# Reading a Binder's Grip on Ribosome-Binding Factor A

Picture a long helix at the end of a small protein, with the edge of a strand-built region beside it. That is the surface our binder covers, and the target is Ribosome-binding factor A, a bacterial protein that helps the small ribosomal subunit mature. The binder is a minibinder of 67 residues.

Target sequence: MANDIKLERAQSTILRELNLILQREFPDSEFVNSISVHEVRLTNDMSQAKVYYSSMDSEANLGDIEEELKEYAKEIRMLLASRVEMRSVPELKFEYDKSLENANKIEEILKEIK

Starting binder sequence: HNFSSLSPEVLELIIKIIRIILEFNGGDMTPWAIRLYVKIIQNYLKKQGYDVSLEIIEAAFEEVRNQ

Computed backbone of the complex, before any changes:
């Protein structure tokens, strides 16, 4: 459907722009500049975006990352608004994606399976 | 889906690994995460001497995840 295509395009655009913002616009940040966004899920009305991320910094603590994201939340959304052509930029809800760190654990388990 | 090209032992191994992955990650995995694990399973199977397509492994992943 045309609505689904518009939703997919918005999700792809937000994903691309958020990665650029997080990596480039906060050089003094301790954790935010090392976050990688893997997926963006928009609500059908585009009012909220769930942003799935992991950290490239293996020493990063999830609580510290969440605190820093909270600290930068307004600026992140403001920068996103300046970079995307949307009437209303969604509220961002960051969700830690533990899949990558779990992949390392699973690969270790697989080495023990014959 | 057509799993008949796989020996029962290979299929059981694939399902076992998928269940381990789901236990670690929960059932609500992103498509990005699923693609990551499908490739990991394929690489593991290749090391065991089994040449299983990504498509078959992905189909098995969806089958187990939706149960």
């Amino acid at each position: 459907m045309a609505n689904d295509i518009k939703l997919e395009r918005a999700q792809s655009t937000i994903l691309r722009e958020l990665n650029l913002i997080l990596q480039r616009e906060f050089p003094d940040s301790e954790f935010v500049n090392s976050i990688s966004v893997h997926e963006v899920r928009l609500t059908n009305d585009m009012s909220q975006a769930k942003v799935y991320y992991s950290s490239m910094d293996s020493e990063a603590n999830l609580g510290d990352i969440e605190e820093e994201l909270k600290e930068y939340a307004k600026e992140i959304r403001m920068l996103l608004a300046s970079r995307v052509e949307m009437r209303s930029v969604p509220e961002l809800k960051f969700e830690y994606d533990k899949s990558l760190e779990n992949a390392n654990k699973i690969e270790e388990i697989l080495k023990e399976i014959k | 889906h057509n799993f008949s090209s796989l020996s029962p032992e290979v299929l059981e191994l694939i399902i076992k690994i998928i269940r381990i992955i789901l236990e670690f990650n929960g059932g609500d995995m992103t498509p990005w995460a699923i693609r990551l694990y499908v490739k990991i399973i394929q690489n593991y199977l290749k090391k065991q001497g089994y040449d299983v397509s990504l498509e078959i492994i992905e189909a098995a992943f969806e089958e187990v995840r939706n149960q």

What does this surface offer? The target's helix presents greasy residues, Ile106, Ile109, Leu110 and Ile113, among smaller or polar ones such as Ser99, Asn102, Ala103 and Lys105. The neighboring strands add His38, Glu39, Arg41 and Tyr52.

The starting binder meets the helix with two helices of its own. From helix 1, Ile17 rests on Leu110, Ile21 on Ile106, and Phe24 on a patch from Asn102 to Ile109. From helix 2 come Leu36, Tyr37, Ile40 and Tyr44. The loop between them, with Asp28 and Thr30, reaches the strands.

Everything here is computed, not measured: a structure prediction model supplies the structures, and its score for the interface is what we use to infer the effect of each change. The starting design is our first current lead.

## Phenylalanine 24 to valine, alanine 33 to tyrosine, leucine 36 to arginine, tyrosine 37 to phenylalanine

Does the variant carrying phenylalanine 24 to valine, alanine 33 to tyrosine, leucine 36 to arginine and tyrosine 37 to phenylalanine represent a predicted improvement in binding? No, a predicted regression, so the starting design stays in the lead. There, Leu36 lies against the target's Ser99 and Leu100, while Tyr37 touches Ser99, Ala103 and Ile106 and hydrogen-bonds to the backbone of Ser99 and Ala103. In the variant, the model cannot place any of the four new side chains dependably. A charged arginine replacing a greasy leucine may be part of the trouble, but the four changes cannot be separated.

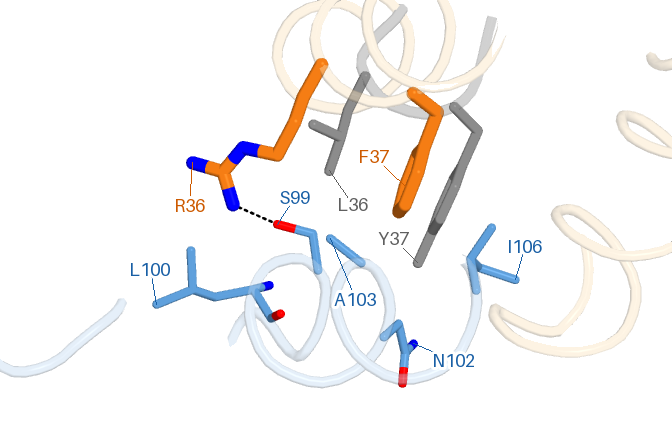
Tyrosine 37 to phenylalanine and leucine 36 to arginine, with the old side chains in gray, the new ones in orange, and the target's Ser99, Leu100, Asn102, Ala103 and Ile106 in blue. Each close-up shows one of several predicted models, with close polar atoms joined by dashes; the description keeps to bonds found in a majority of the models.

## Phenylalanine 24 to asparagine, threonine 30 to isoleucine, proline 31 to threonine, isoleucine 40 to asparagine

Is predicted binding worse or better with phenylalanine 24 to asparagine, threonine 30 to isoleucine, proline 31 to threonine and isoleucine 40 to asparagine? Worse, and nothing is carried forward. In the current lead, Phe24 covers Asn102, Lys105, Ile106 and Ile109, Thr30 touches Tyr52, Pro31 sits against Glu39, and Ile40 against Glu107. None of the replacements settles into a trustworthy position. Two greasy side chains have become polar, which plausibly costs contact with the helix, though the blame cannot be divided.

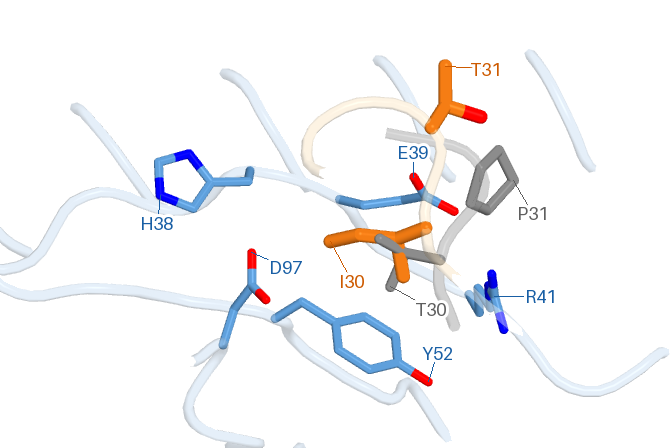
Threonine 30 to isoleucine and proline 31 to threonine, near the target's His38, Glu39, Arg41, Tyr52 and Asp97.

## Tryptophan 32 to arginine

Is the tryptophan 32 to arginine variant predicted to be a stronger or weaker binder than the current lead? Weaker, so tryptophan stays. Trp32 stands at the start of helix 2 and lies against the target's His38. The model gives no reliable placement for Arg32, so we cannot see what, if anything, it touches instead. The likely loss is the broad aromatic surface that tryptophan offers to histidine.

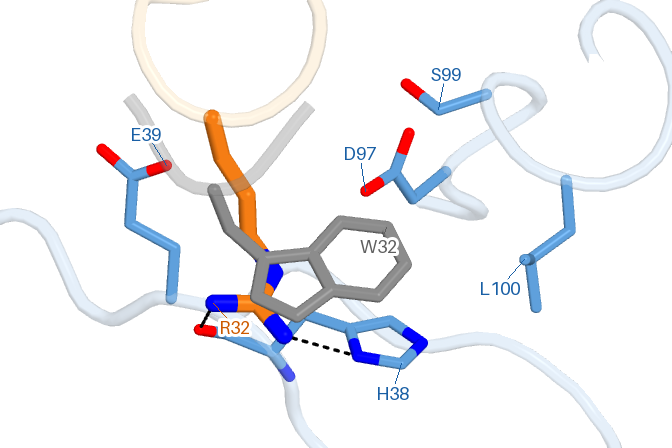
Tryptophan 32 to arginine, shown with the target's His38, Glu39, Asp97, Ser99 and Leu100.

## Tyrosine 37 to arginine

Is tyrosine 37 to arginine a predicted upgrade over the current lead? No, it is a large downgrade, and tyrosine is kept. Tyr37 both nestles against Ser99, Ala103 and Ile106 and hydrogen-bonds to the backbone of Ser99 and Ala103. Arg37 has no position the model can stand behind. This substitution is alone, so the predicted loss belongs to it: arginine is polar and charged, and probably cannot replace the aromatic ring here.

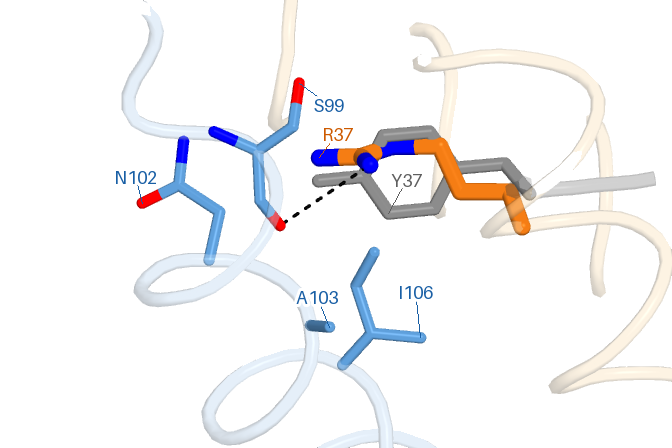
Tyrosine 37 to arginine, with the target's Ser99, Asn102, Ala103 and Ile106.

## Tyrosine 44 to serine

Is the tyrosine 44 to serine variant predicted to be a poorer binder than the current lead? No, an equivalent one, and the lead does not change. Tyr44, farther along helix 2, leans on Leu110 and hydrogen-bonds to the backbone of Ile113. Ser44 is much smaller and has only marginal contact with Leu110. Meanwhile the binder's Gln48 gains a hydrogen bond to the backbone of Ile113, which may offset part of the loss.

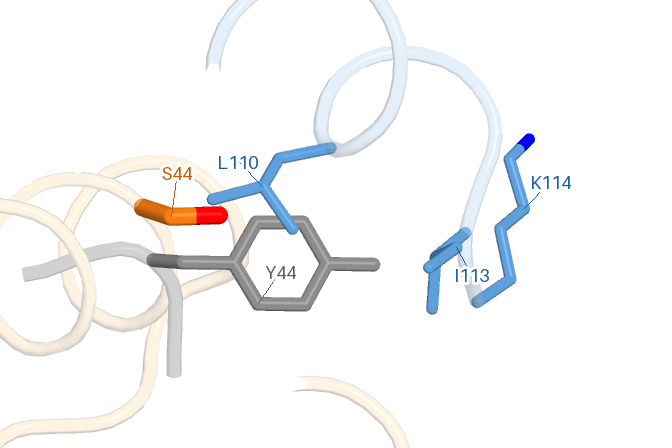
Tyrosine 44 to serine, beside the target's Leu110, Ile113 and Lys114.

## Isoleucine 17 to methionine, phenylalanine 24 to methionine, aspartate 28 to glutamate, tyrosine 37 to leucine

Does the variant with isoleucine 17 to methionine, phenylalanine 24 to methionine, aspartate 28 to glutamate and tyrosine 37 to leucine represent a predicted improvement? No, a large regression, and all four are dropped. The current lead has Ile17 on Leu110, Phe24 on its helix patch, Asp28 in a salt bridge with Arg41, and Tyr37 in its central place. The model is unsure where every replacement goes. Each one roughly keeps the character of the original, greasy or acidic, except that leucine 37 lacks tyrosine's ring and hydroxyl, a possible contributor that this combination cannot isolate.

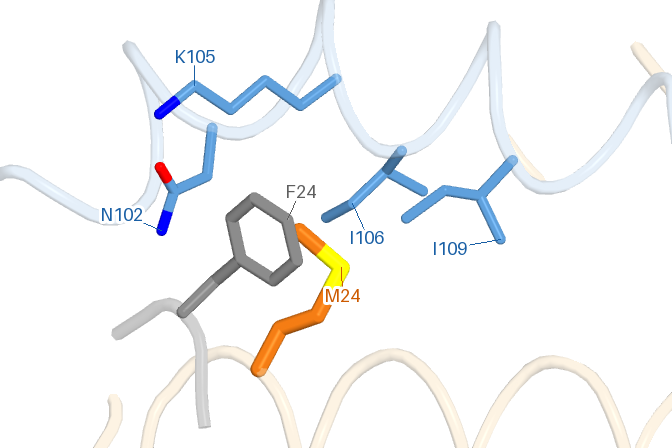
Phenylalanine 24 to methionine, near the target's Asn102, Lys105, Ile106 and Ile109.

## Glutamine 48 to aspartate

Is predicted binding worse or better with glutamine 48 to aspartate? Neither; it is unchanged, and glutamine stays. Gln48 makes only slight contact with Lys114, the last target residue shown. Asp48 forms a salt bridge with that lysine, as opposite charges can. Why does a new charge pair bring no predicted gain? The contacts do not say.

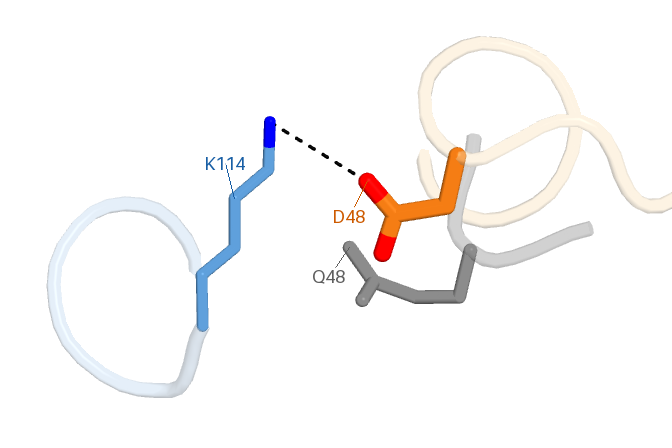
Glutamine 48 to aspartate, with the target's Lys114.

## Tyrosine 37 to glutamine

Is the tyrosine 37 to glutamine variant predicted to be stronger or weaker than the current lead? Weaker, so tyrosine remains. The contacts at stake are again those with Ser99, Ala103 and Ile106, and the model offers no firm placement for Gln37. Glutamine is uncharged and can hydrogen-bond, so losing the aromatic ring is a reasonable inferred cause, and it fits the arginine variant too.

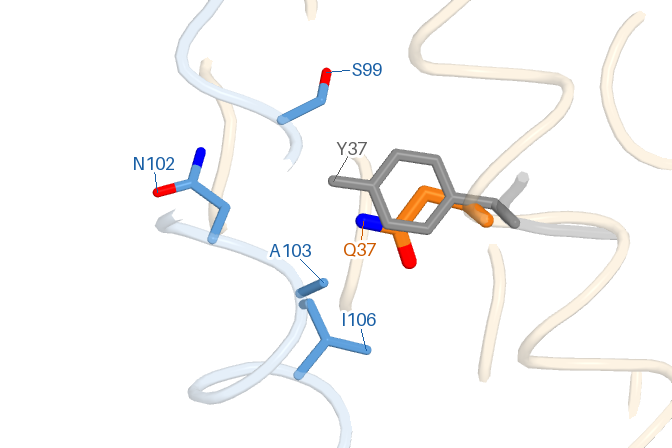
Tyrosine 37 to glutamine, with the target's Ser99, Asn102, Ala103 and Ile106.

## Phenylalanine 24 to leucine, leucine 36 to alanine, isoleucine 40 to valine, glutamine 48 to serine

Is the combination of phenylalanine 24 to leucine, leucine 36 to alanine, isoleucine 40 to valine and glutamine 48 to serine a predicted upgrade? No, it is a large downgrade, and the lead stands. Phe24, Leu36 and Ile40 all press on the target's helix, while Gln48 only grazes Lys114. No replacement has a position we can trust. All four side chains shrink, so lost contact area is a fair guess, with no way to say which one matters most.

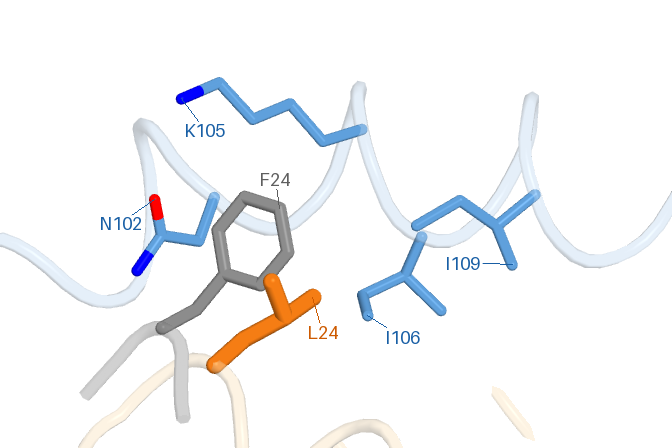
Phenylalanine 24 to leucine, with the target's Asn102, Lys105, Ile106 and Ile109.

## Leucine 13 to isoleucine

Is the leucine 13 to isoleucine variant predicted to be a poorer binder than the current lead? No, an equivalent binder, and leucine is kept. Leu13, on helix 1, has only a glancing contact with Ile113, and Ile13 has no lasting one. The two side chains are equally greasy and equal in size, and little contact was there to lose.

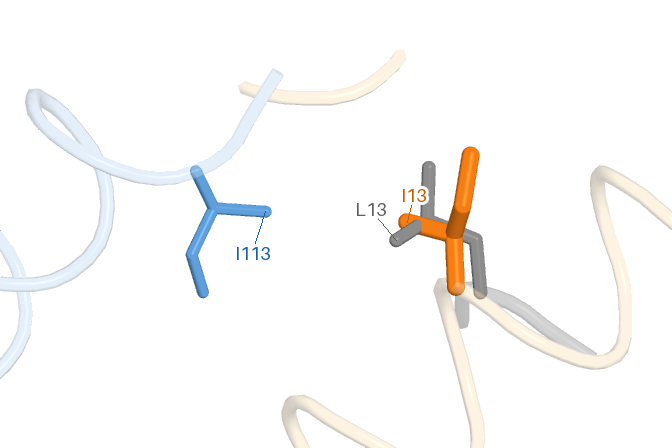
Leucine 13 to isoleucine, beside the target's Ile113.

## Phenylalanine 24 to valine, proline 31 to lysine, lysine 39 to glutamine, phenylalanine 61 to leucine

Does the variant with phenylalanine 24 to valine, proline 31 to lysine, lysine 39 to glutamine and phenylalanine 61 to leucine represent a predicted improvement? Yes, a large one, and it becomes the current lead with all four substitutions. Val24 still touches Asn102, Lys105 and Ile106, giving up only Ile109. Lys31 trades Pro31's contact with Glu39 for a backbone hydrogen bond to it, and adds a salt bridge with the target's Glu8, where opposite charges suit each other. Positions 39 and 61 have no steady target contact before or after.

The surroundings shift as well. Met29 gains a backbone hydrogen bond to Arg41, Trp32 reaches Ser99, and Tyr37 exchanges its contacts with Ser99 for a hydrogen bond to Asn102. The new lysine contacts may help, but the four changes arrive together and none can claim the gain.

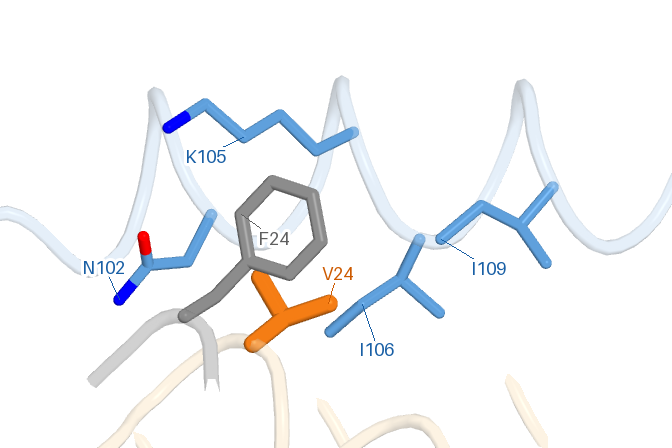
Phenylalanine 24 to valine, near the target's Asn102, Lys105, Ile106 and Ile109.

## Asparagine 25 to leucine

Is predicted binding worse or better with asparagine 25 to leucine? Worse, so asparagine stays. Asn25, at the end of helix 1, hydrogen-bonds to the target's Asn102. Leu25 cannot do that with its side chain; it lies against Asn102 and Ile106 instead. Next door, Val24 loses its contacts with Asn102, Lys105 and Ile106. The greasy newcomer seems to gain its place at its neighbor's expense.

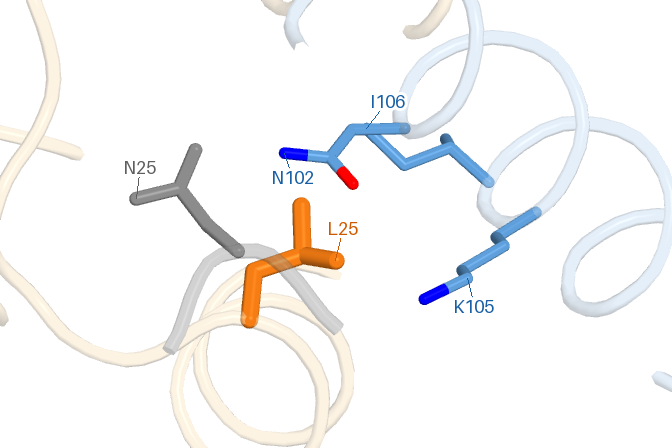
Asparagine 25 to leucine, with the target's Asn102, Lys105 and Ile106.

## Lysine 16 to glutamate, valine 24 to lysine, methionine 29 to lysine, lysine 31 to asparagine

Is the variant with lysine 16 to glutamate, valine 24 to lysine, methionine 29 to lysine and lysine 31 to asparagine predicted to be stronger or weaker than the current lead? Far weaker, and none is retained. The lead has Lys16 against Ile113, Val24 on the helix, Met29 bonded through its backbone to Arg41, and Lys31 engaging Glu8 and Glu39. The model places none of the new side chains with assurance. Lysine at 24 would bring a positive charge toward the target's Lys105, a plausible but unisolated problem.

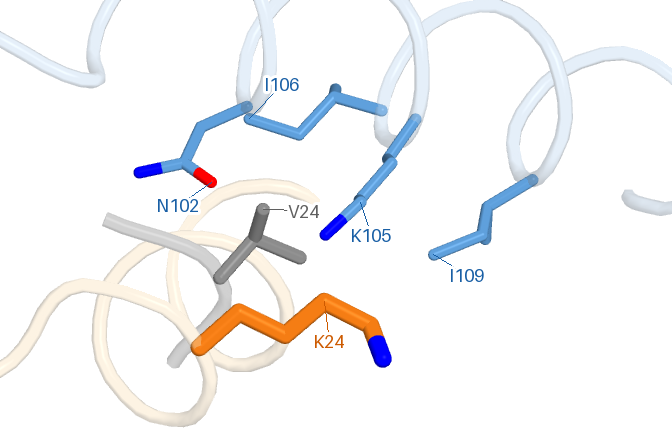
Valine 24 to lysine, with the target's Asn102, Lys105, Ile106 and Ile109.

## Alanine 33 to valine

Is alanine 33 to valine a predicted upgrade? No, it is a large downgrade, and alanine is kept. Ala33 makes only light contact with Ser99, whereas Val33 sits firmly against it. Yet Trp32 and Leu36 both lose Ser99, and Val24 loses Lys105, even as Tyr37 regains hydrogen bonds to the backbone of Ser99 and Ala103. Valine is bulkier than alanine, and may simply crowd its neighbors.

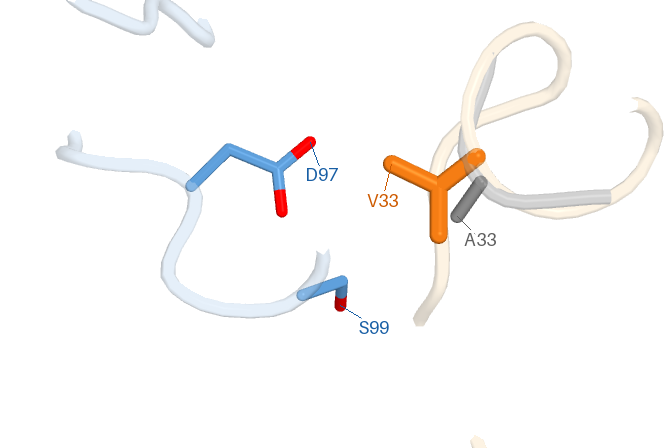
Alanine 33 to valine, beside the target's Asp97 and Ser99.

## Tryptophan 32 to arginine, on the new lead

Is the tryptophan 32 to arginine variant, now built on the changed background, predicted to be a poorer binder than the current lead? No, it is a better binder, and Arg32 is carried forward. Trp32 touches His38, Asp97 and Ser99. Arg32 keeps His38 and Ser99 and forms a salt bridge with Asp97, a natural match of opposite charges.

There are costs: Asn25 and Tyr37 lose their hydrogen bonds to Asn102, and Asp28 loses its salt bridge with Arg41. There are also gains, as Thr30 hydrogen-bonds to Ser99 and Lys31 now lies against Glu39. Why did the same substitution fall short on the starting design? The background differs at positions 24, 31, 39 and 61, but the contacts do not show which difference matters.

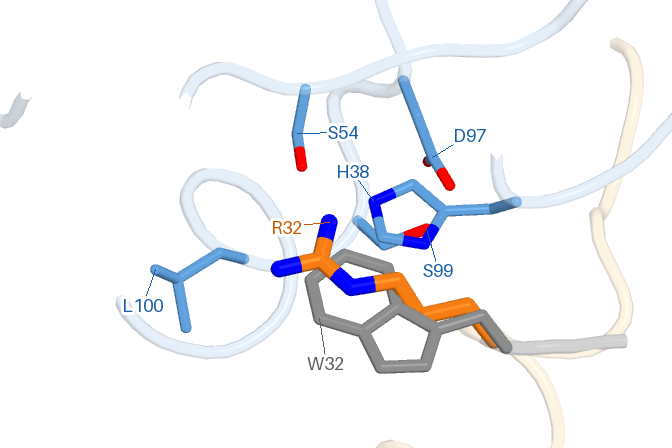
Tryptophan 32 to arginine on the later background, with the target's His38, Ser54, Asp97, Ser99 and Leu100.

## Isoleucine 20 to glutamine, aspartate 28 to leucine, arginine 32 to asparagine, tyrosine 37 to aspartate

Does the variant with isoleucine 20 to glutamine, aspartate 28 to leucine, arginine 32 to asparagine and tyrosine 37 to aspartate represent a predicted improvement? No, a large regression, and the lead is unchanged. In that lead, Ile20 covers Ile109, Asp28 pairs with Lys50 and hydrogen-bonds to Tyr52 despite lying near the like-charged Glu95, Arg32 pairs with Asp97, and Tyr37 meets Asn102, Ala103 and Ile106. No new side chain is placed convincingly. Neither leucine 28 nor asparagine 32 can form the salt bridge its predecessor made, a likely part of the loss.

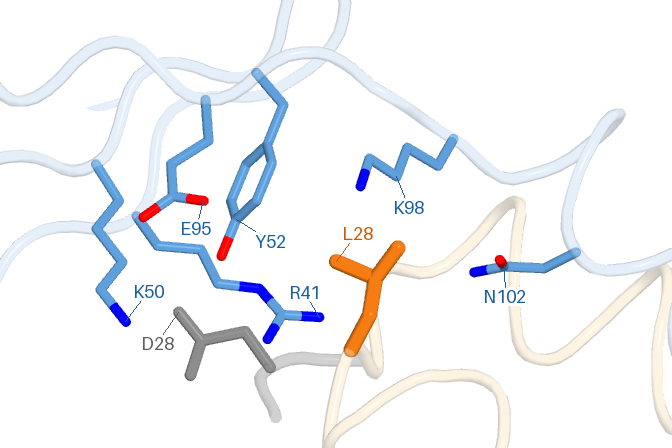
Aspartate 28 to leucine, with the target's Arg41, Lys50, Tyr52, Glu95, Lys98 and Asn102.

## Valine 24 to glutamine, threonine 30 to lysine, arginine 32 to lysine, glutamine 48 to tryptophan

Is predicted binding worse or better with valine 24 to glutamine, threonine 30 to lysine, arginine 32 to lysine and glutamine 48 to tryptophan? Much worse, and the lead holds. Val24 has its helix patch, Thr30 touches Tyr52 and Asp97 and hydrogen-bonds to Asp97 and Ser99, and Arg32 holds Asp97. The replacements all lack a dependable placement. Polar glutamine is a doubtful substitute for greasy valine beside Ile106, but three other changes share the suspicion.

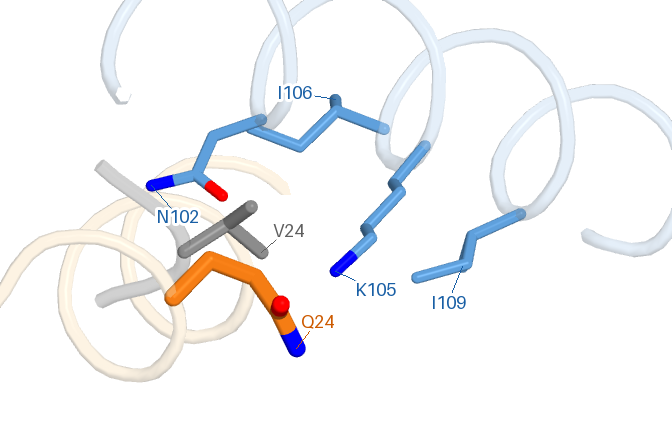
Valine 24 to glutamine, near the target's Asn102, Lys105, Ile106 and Ile109.

## Valine 24 to isoleucine

Is the valine 24 to isoleucine variant predicted to be a stronger or weaker binder than the current lead? Neither; it is about on par, and valine stays. Ile24 keeps Asn102, Lys105 and Ile106 and adds Ile109. Slightly more greasy surface is evidently not worth a predicted gain here.

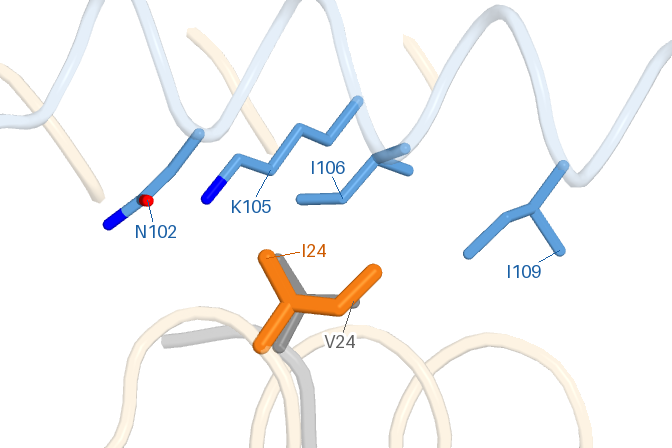
Valine 24 to isoleucine, with the target's Asn102, Lys105, Ile106 and Ile109.

## The design that remains

The best design is therefore the one that gained Arg32 on top of Val24, Lys31, Gln39 and Leu61. Its predicted binding is far better than the starting design's.

Final binder sequence: HNFSSLSPEVLELIIKIIRIILEVNGGDMTKRAIRLYVQIIQNYLKKQGYDVSLEIIEAALEEVRNQ

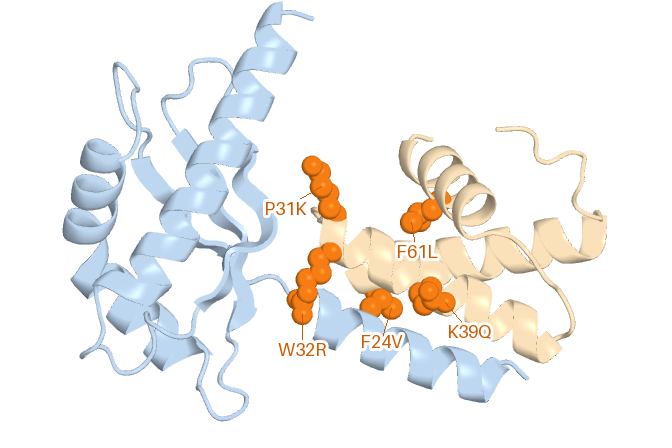
The whole final complex, with the target in pale blue, the binder in pale orange, and the side chains that differ from the start as orange spheres.

## What does this target want from a binder?

Along the target's helix, the predictions favor greasy side chains. Binder positions 17, 20, 21, 24, 36 and 40 supply them, facing Ser99 through Leu110. At 24, valine and isoleucine serve equally well; the polar or charged choices there all appear in losing combinations, but so do methionine and leucine, so the ideal shape is not settled.

Position 37 favors tyrosine. Arginine and glutamine each lose on their own, while phenylalanine, leucine and aspartate lose only in company. Position 33 favors small alanine, since valine alone costs a great deal, and position 25 favors asparagine over leucine.

Toward the strands, the predictions favor matched charge and polarity: Asp28 toward Lys50, Thr30 toward Asp97 and Ser99, Lys31 beside Glu39, and Arg32 toward Asp97. Arginine 32 helps only on the later background, so it is worth retesting a substitution once its surroundings change.

The far end, at positions 13, 44 and 48, is tolerant of the single changes tried, and even a new salt bridge there brings no predicted gain. What is best avoided, then, is bulk at 33, loss of the ring at 37, and, more tentatively, polar or charged side chains against the greasy stretch of the helix.